An isoleucine on one of the target's strands sits in the middle of this binding site, where side chains from both helices of an 88-residue minibinder meet. The target is a DUF1330 domain-containing protein from Bradyrhizobium jicamae.

Target sequence: MPKGYFLSEVDVANTEAYEAYRTRVLPTVEKFGGRFLVRGGQPQAIEGGGFANRVIVIEFDSPEQVMAWYNCSEYQAIVPIRHANAITRAACLIGA

Starting binder: SREELERAANFLTLLIRNQKRYYGNVRVFYRFARARYRALRRSGSAEDQRQARRWRRFERLAFRYAQEARQSIRELKRERREVLAALQ

Folding the sequences together gives this model.
Amino acid sequence: MPKGYFLSEVDVANTEAYEAYRTRVLPTVEKFGGRFLVRGGQPQAIEGGGFANRVIVIEFDSPEQVMAWYNCSEYQAIVPIRHANAITRAACLIGA
Amino acid sequence: SREELERAANFLTLLIRNQKRYYGNVRVFYRFARARYRALRRSGSAEDQRQARRWRRFERLAFRYAQEARQSIRELKRERREVLAALQ
Repeated sequence: MPKGYFLSEVDVANTEAYEAYRTRVLPTVEKFGGRFLVRGGQPQAIEGGGFANRVIVIEFDSPEQVMAWYNCSEYQAIVPIRHANAITRAACLIGA
Repeated sequence: SREELERAANFLTLLIRNQKRYYGNVRVFYRFARARYRALRRSGSAEDQRQARRWRRFERLAFRYAQEARQSIRELKRERREVLAALQ
């Protein structure tokens, strides 16, 4: 069964408020068995441009677990903080 | 199978819900960024002009992401209609 990945691109507008989100998100990820593979990443363009300043990759045991975590009440309670203080987009990926 | 189609329809409904929430929040961010840009651009201070350029970039990015979210919602709704039709 393939792993699942949460991929997020983030450009932070309010650093202090966003940091509060970062400390609160970690326990929600751990509760669902996720682990951060990339947390910022300092993207360096190899081809093209327009990449966000921060990239997040979180690995879960399955794509279903990514969605279970994303939609859980604990995480959903802090999503508005992320949306208010950063411009971001995100996807769920199916591992190889 | 019917079970696979039902699971697909439910998953698409969840994705549409998530995109709609995101779209609303990105529109709020867009309006905030636009207001910050407009206020800061009027100042004579060099720091405020630097911040105005920063918030203009946020405004433009939020506008793009909002448009992309709207298009994603349309595509997901079309996909869900196809799945629901196959269940008939």

Every structure and binding outcome here is a computed prediction, and nothing has been measured in the lab.

The isoleucine is I87, and the binder surrounds it with F29 from helix 1 and F58, L61 and Y65 from helix 2. Further along helix 1, Y22 lies against the target's H83 and T88, while F11 and L14 cover its M67. Each step mutates the best design so far, called the reference, beginning with the starting binder.

## Step 1: Both helices at once

Is R21Q+F29L+E68V likely to improve, impair or maintain binding? It is predicted to impair it badly.

The binder's F29 spans the target's A13, A84, A86 and I87, whereas leucine reaches only I87. V68 gives up the salt bridge to the target's R89, although Q21 preserves a hydrogen bond to its Q76. The lost ring and the lost charge are both plausible causes.

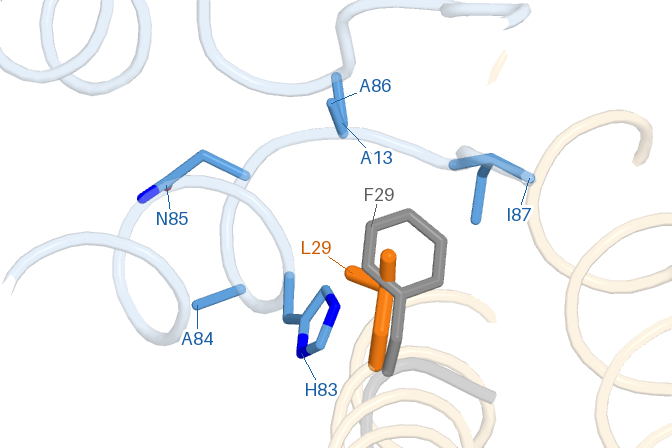
F29L near target residues A13, A84, A86 and I87, with the old side chain gray, the new one orange and the target blue. These views use one predicted model apiece and draw its polar contacts as dashes; the text goes by what most predictions agree on, which may be fewer bonds.

## Step 2: Two rings on helix 2

Suppose L15A+F58L+Y65R were present. Would this be a poorer binder? Yes, the prediction is a poorer one.

R65 puts a positive charge beside the target's R89 and loses tyrosine's contact with T88. The salt bridge from the binder's E68 also disappears, so repulsion may contribute. L58 keeps only A13 of four target partners, and A15 loses a glancing touch on the target's M67.

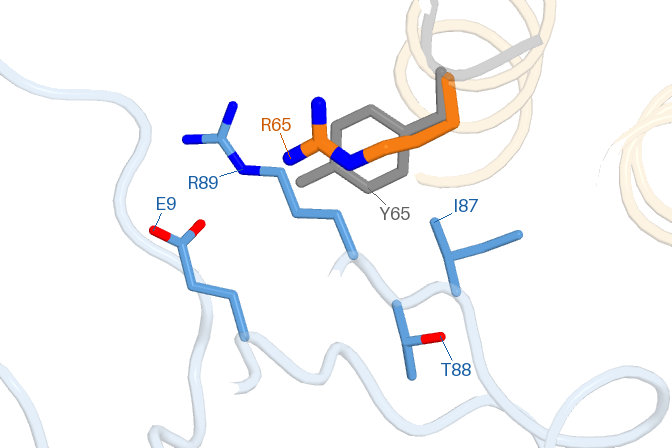
Y65R beside the target's I87, T88 and R89.

## Step 3: Redistributing the aromatics

Does F11V+Y22S+L61Y retain, exceed or fall short of the reference's predicted binding? It falls far short.

The variant cannot be placed reliably, so only the old contacts offer clues. The binder's F11 covers the target's M67, and Y22 both lies against H83 and hydrogen-bonds to the T88 backbone. Valine and serine are probably too short for those jobs, while Y61 adds bulk where leucine meets the target's I87.

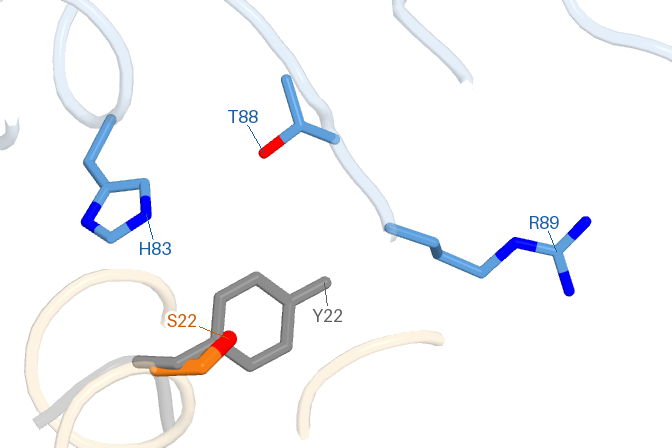
Y22S with the target's H83, T88 and R89.

## Step 4: Along helix 1

Does binding survive R21E+Y22F+F29L intact? No, it is predicted to weaken sharply.

Again, no trustworthy bound arrangement emerges. F22 lacks the hydroxyl that lets tyrosine bond to the target's T88 backbone, L29 removes a broad ring, and E21 reverses the charge of a residue that bonds to the target's Q76. Their effects cannot be separated.

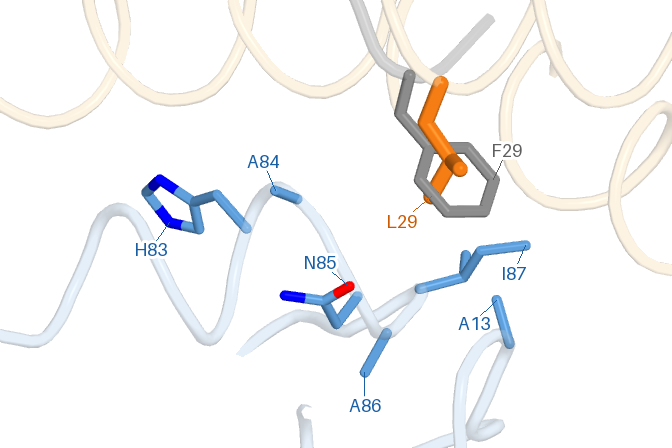
F29L among the target's A13, A84, A86 and I87.

## Step 5: Three amides

Should we expect L15N+F29Q+F58Q to help, hurt or leave binding alone? The prediction is that it hurts.

The glutamines do find partners on the target: Q29 hydrogen-bonds to the A84 backbone, and Q58 to D11 and the backbone of D11 and V12. N15 grazes the target's M67 as leucine did. Polar groups must shed water to form such bonds, which may leave too little gain to replace the lost hydrophobic packing.

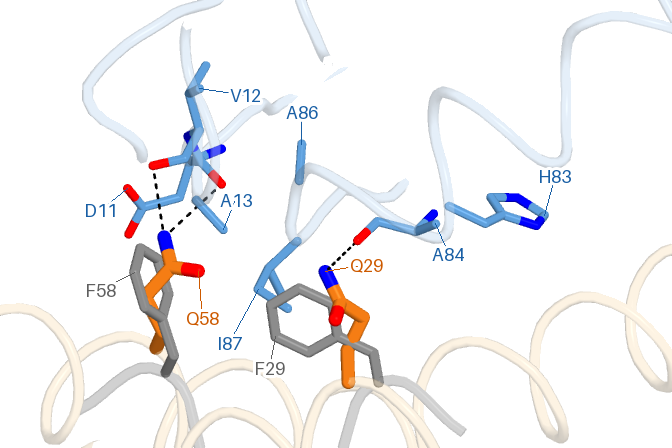
F29Q+F58Q with the target's D11, V12, A13, A84 and I87.

## Step 6: An alanine and two positive charges

With N25A+A46R+L61K in place, would the design bind more poorly? No, it is predicted to bind better.

K61 still rests against the target's I87 and adds a salt bridge to its D11. Lysine suits this spot, with a hydrocarbon stem for one neighbor and a charged tip for the other. A25 gives up a hydrogen bond to the target's H83 but stays against it, and R46 makes no lasting contact. The bridge is the most visible explanation, though it is not tested alone. All three mutations enter the reference.

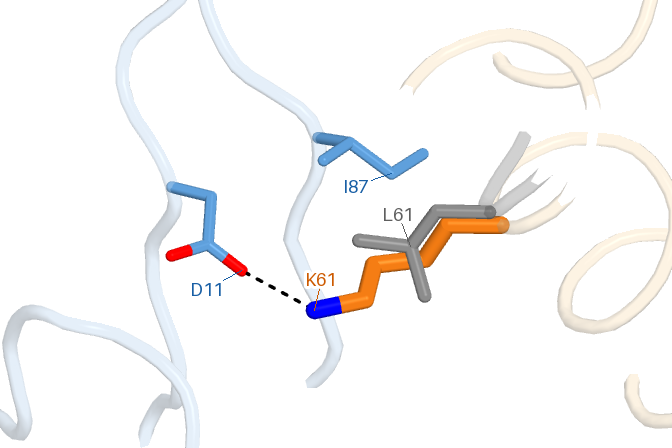
L61K next to the target's D11 and I87.

## Step 7: Around the periphery

Does S43G+R64Q+A66M match, beat or trail the new reference? It roughly matches it in predicted binding.

None of the three original residues holds a steady contact in this reference. Afterward, Q64 just brushes the target's R89, while G43 in the loop and M66 remain off the interface. Packing shifts elsewhere bring no net benefit, and the mutations are not kept.

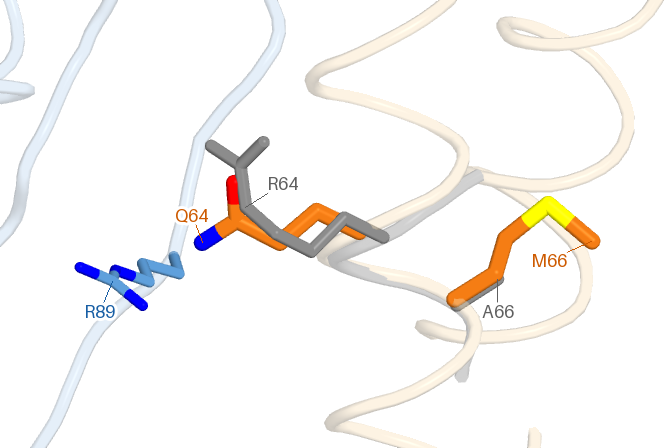
R64Q+A66M with the target's R89.

## Step 8: Smaller side chains

Does binding come through F29I+Y65L+E68D unharmed? No, modelled binding is much weaker.

I29 retains only the target's I87, and L65 merely skims the I87 to R89 stretch that tyrosine covers. D68 keeps its negative charge but loses the bridge to the target's R89, presumably because it is one carbon shorter. Similar chemistry seems insufficient without the same reach.

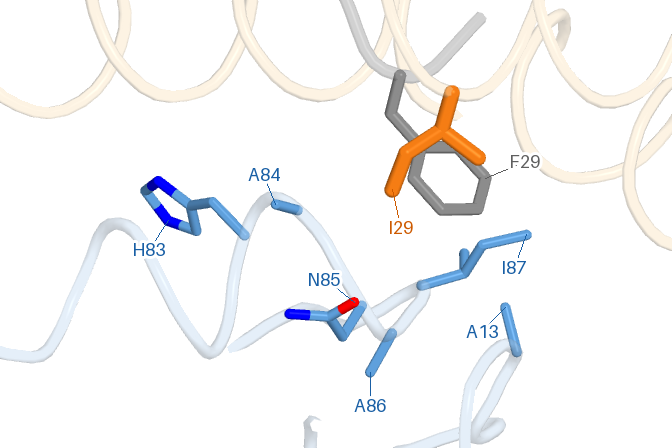
F29I near the target's A13, A84, A86 and I87.

## Step 9: The middle of helix 2

Would F58T+A62Q+E68D improve, impair or maintain binding? Severe impairment is predicted.

The binder finds no dependable placement. In the reference, its A62 sits just within reach of the target's I87, so glutamine might crowd that spot. Removing the ring at 58 and shortening the acid at 68 could add to the cost, but there are no reliable new contacts to check.

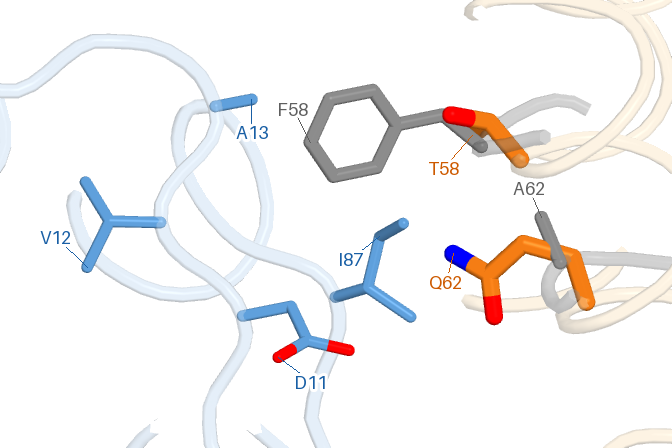
F58T+A62Q with the target's D11, V12, A13 and I87.

## Step 10: Two new rings and a leucine

Suppose the binder carried L15F+R21H+A62L. Would it be poorer for it? Yes, far poorer in the prediction.

It now docks differently. Binder position 15 moves from the target's M67 to H83, while H21 and L62 lose the light contacts of their predecessors. Extra bulk at 15 or 62 may be incompatible with the original fit.

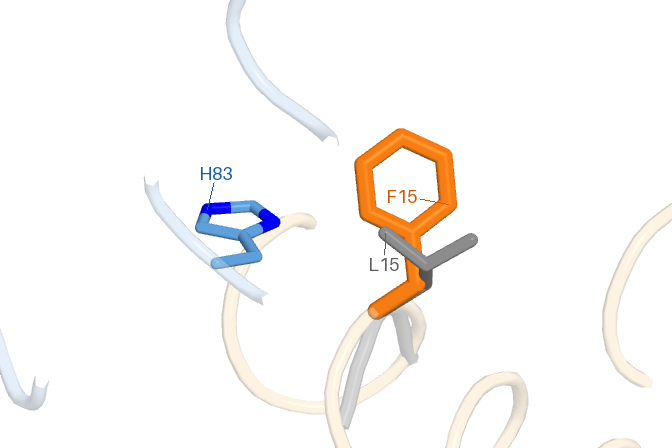
L15F beside the target's H83, with the old binder laid onto the new pose.

## Step 11: Trimming three positions

Does N18S+R21N+F58A retain, exceed or fall short of the reference's binding? It is predicted to retain it, more or less.

S18 still leans on the target's Y70, and N21 swaps faint contacts with N71 and Q76 for one with H83. A58 keeps the target's I87 but lets go of D11, V12 and A13, while the binder's F11 picks up P63. Despite its many neighbors, the F58 ring appears dispensable in this combination. The reference stays unchanged.

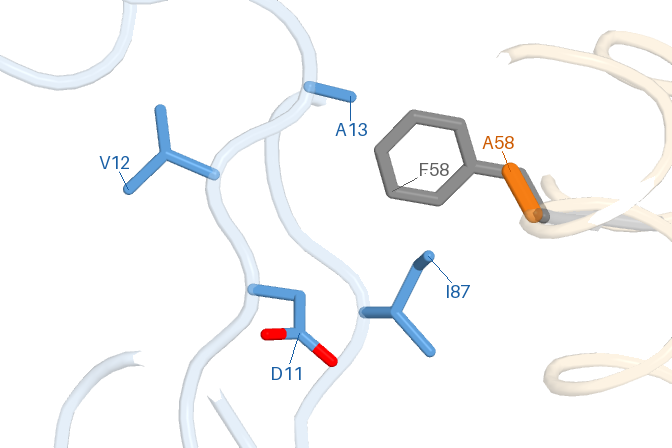
F58A facing the target's D11, V12, A13 and I87.

## Step 12: A proline and two ring replacements

Does binding stay intact with R7P+F58V+Y65Q? No, computed binding drops steeply.

V58 and Q65 each keep only the target's I87. P7 loses a slight contact with its E64, and proline may also disturb helix 1. Since step 11 tolerates a small residue at 58, suspicion falls more on the proline and on losing tyrosine's cover of the target's T88 and R89.

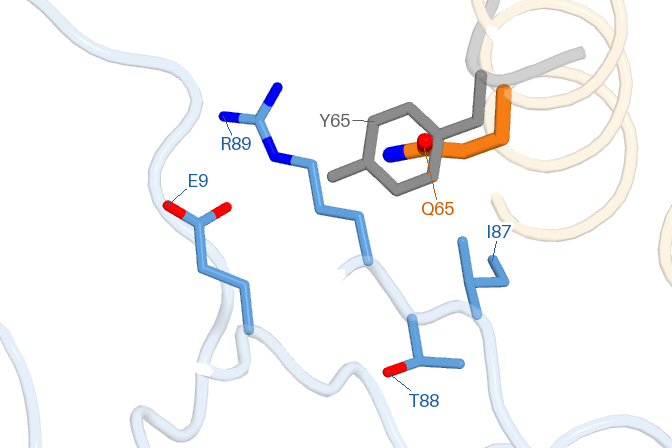
Y65Q alongside the target's I87, T88 and R89.

## Step 13: Two leucines and a lysine

Is F29L+R54K+F58L likely to strengthen, weaken or preserve binding? It is expected to weaken it greatly.

All three positions lose touch with the target's A13. The leucines still meet its I87, and L29 also keeps A84 and A86, but lysine does not reproduce arginine's hydrogen bond to the A13 backbone. Releasing that target loop from several sides at once may explain the large loss.

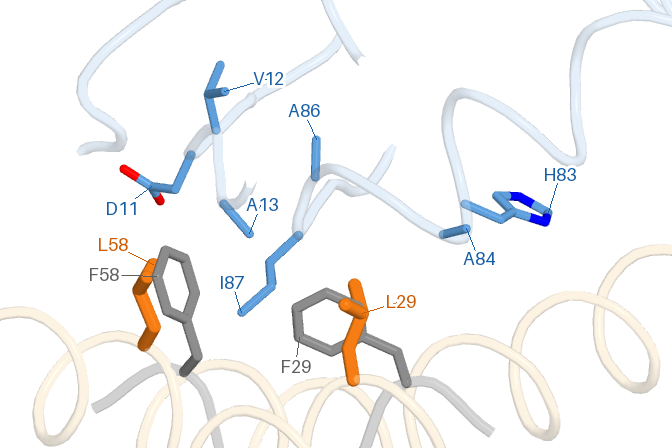
F29L+F58L with the target's D11, A13, A84, A86 and I87.

## Step 14: Fewer polar groups

If Y22F+R54I+Y65L were introduced, would binding suffer? Yes, heavily, according to the prediction.

Two hydrogen bonds to the target's backbone vanish, at T88 with F22 and at A13 with I54. L65 also leaves the target's T88, and the binder's E68 loses its salt bridge. Both variants containing Y22F fare very badly, which suggests the hydroxyl matters without isolating it.

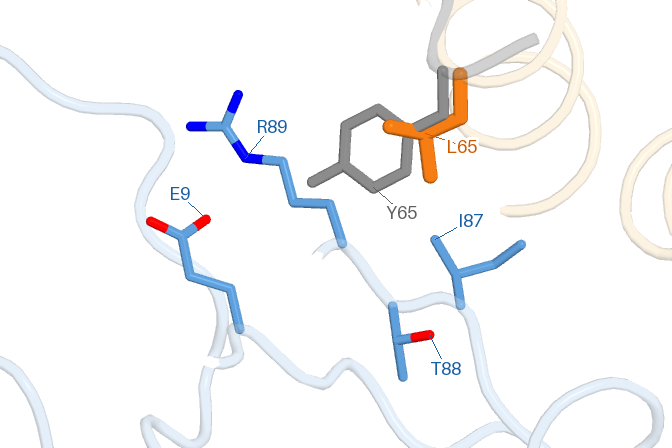
Y65L against the target's I87, T88 and R89.

## Step 15: Away from the contact face

Does I16V+Q19N+L76Y equal, exceed or fall below the reference? It exceeds it in predicted binding.

None of these positions makes steady contact with the target, before or after. The binder's F11 gains the target's P63, but that also happens in step 11 without improvement, so the contacts do not explain the result. A change in how the helices pack together is one possibility. All three mutations carry forward.

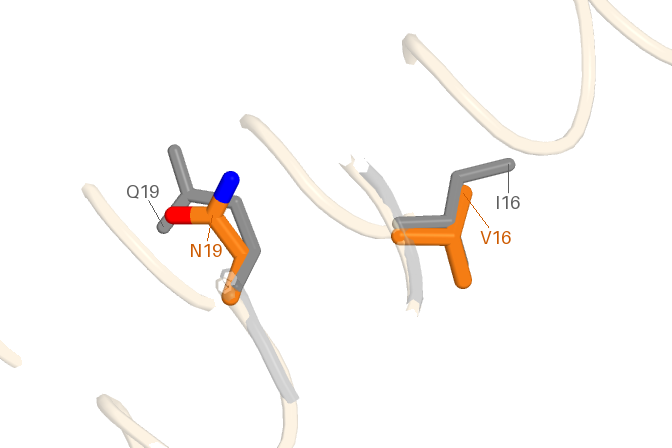
I16V+Q19N, with no target residue close enough to draw.

## Step 16: Early in helix 2

Does binding withstand R54Q+W55F+F58Q? No, it is modelled as weaker.

In the new reference, R54 hydrogen-bonds to the target's backbone at V12 and A13, and W55 rests on A13. Neither replacement holds a contact, and Q58 keeps only the target's I87. As in step 13, a looser grip around A13 is a reasonable explanation.

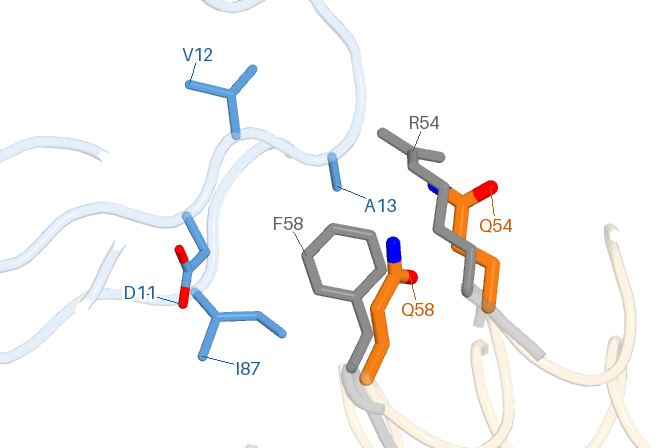
R54Q+F58Q near the target's D11, V12, A13 and I87.

## Step 17: Three hydrophobic replacements

Will L15F+F29M+R54V improve, impair or maintain binding? The prediction says it impairs it.

F15 stays on the target's M67 this time, so it does not always force the rearrangement seen in step 10. M29 contacts the target's A84, N85 and I87 but misses A13 and A86, and valine cannot supply R54's hydrogen bonds. Those two losses seem the likelier causes.

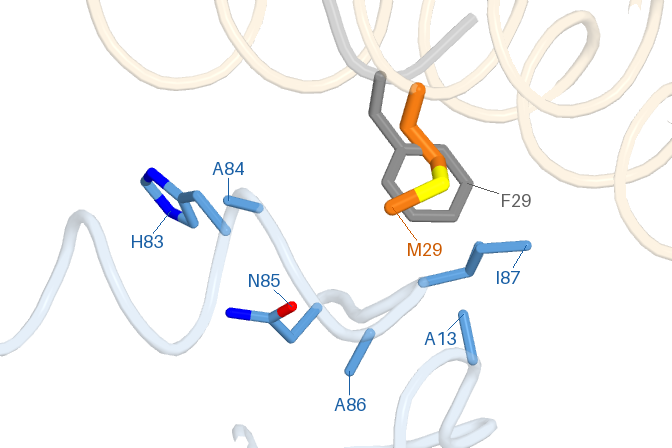
F29M among the target's A13, A84, N85, A86 and I87.

## What this target wants

The best design overall is the one from step 15, which carries I16V+Q19N+N25A+A46R+L61K+L76Y and is predicted to bind better than the start.

Final binder: SREELERAANFLTLLVRNNKRYYGAVRVFYRFARARYRALRRSGSREDQRQARRWRRFERKAFRYAQEARQSIREYKRERREVLAALQ

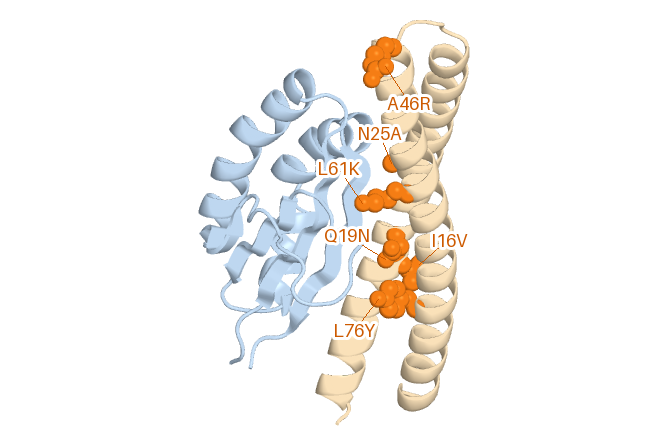
The whole final complex, with the target pale blue, the binder pale orange and side chains that differ from the start as orange spheres.

The predictions favor broad aromatic cover around the target's I87: binder F29 reaching from A13 to A84 and A86, Y65 lying along I87 to R89, and Y22 against H83 with a hydrogen bond to the T88 backbone. Every variant that replaces one of these does worse, though always alongside other mutations. Hydrophobic F11, L14 and L15 extend the binder's footprint over the target's M67.

Around that core, they favor long polar side chains: R54 for the target's V12 and A13 backbone, K61 for its D11 and E68 for its R89. Binder positions 18, 21 and 58 can shrink together at little predicted cost, and positions off the contact face are worth exploring.

The predictions argue against trading the rings at 22, 29 and 65 for smaller or more flexible groups, removing the Y22 hydroxyl, shortening R54 or E68, enlarging A62, or placing a positive charge at 65 beside the target's R89.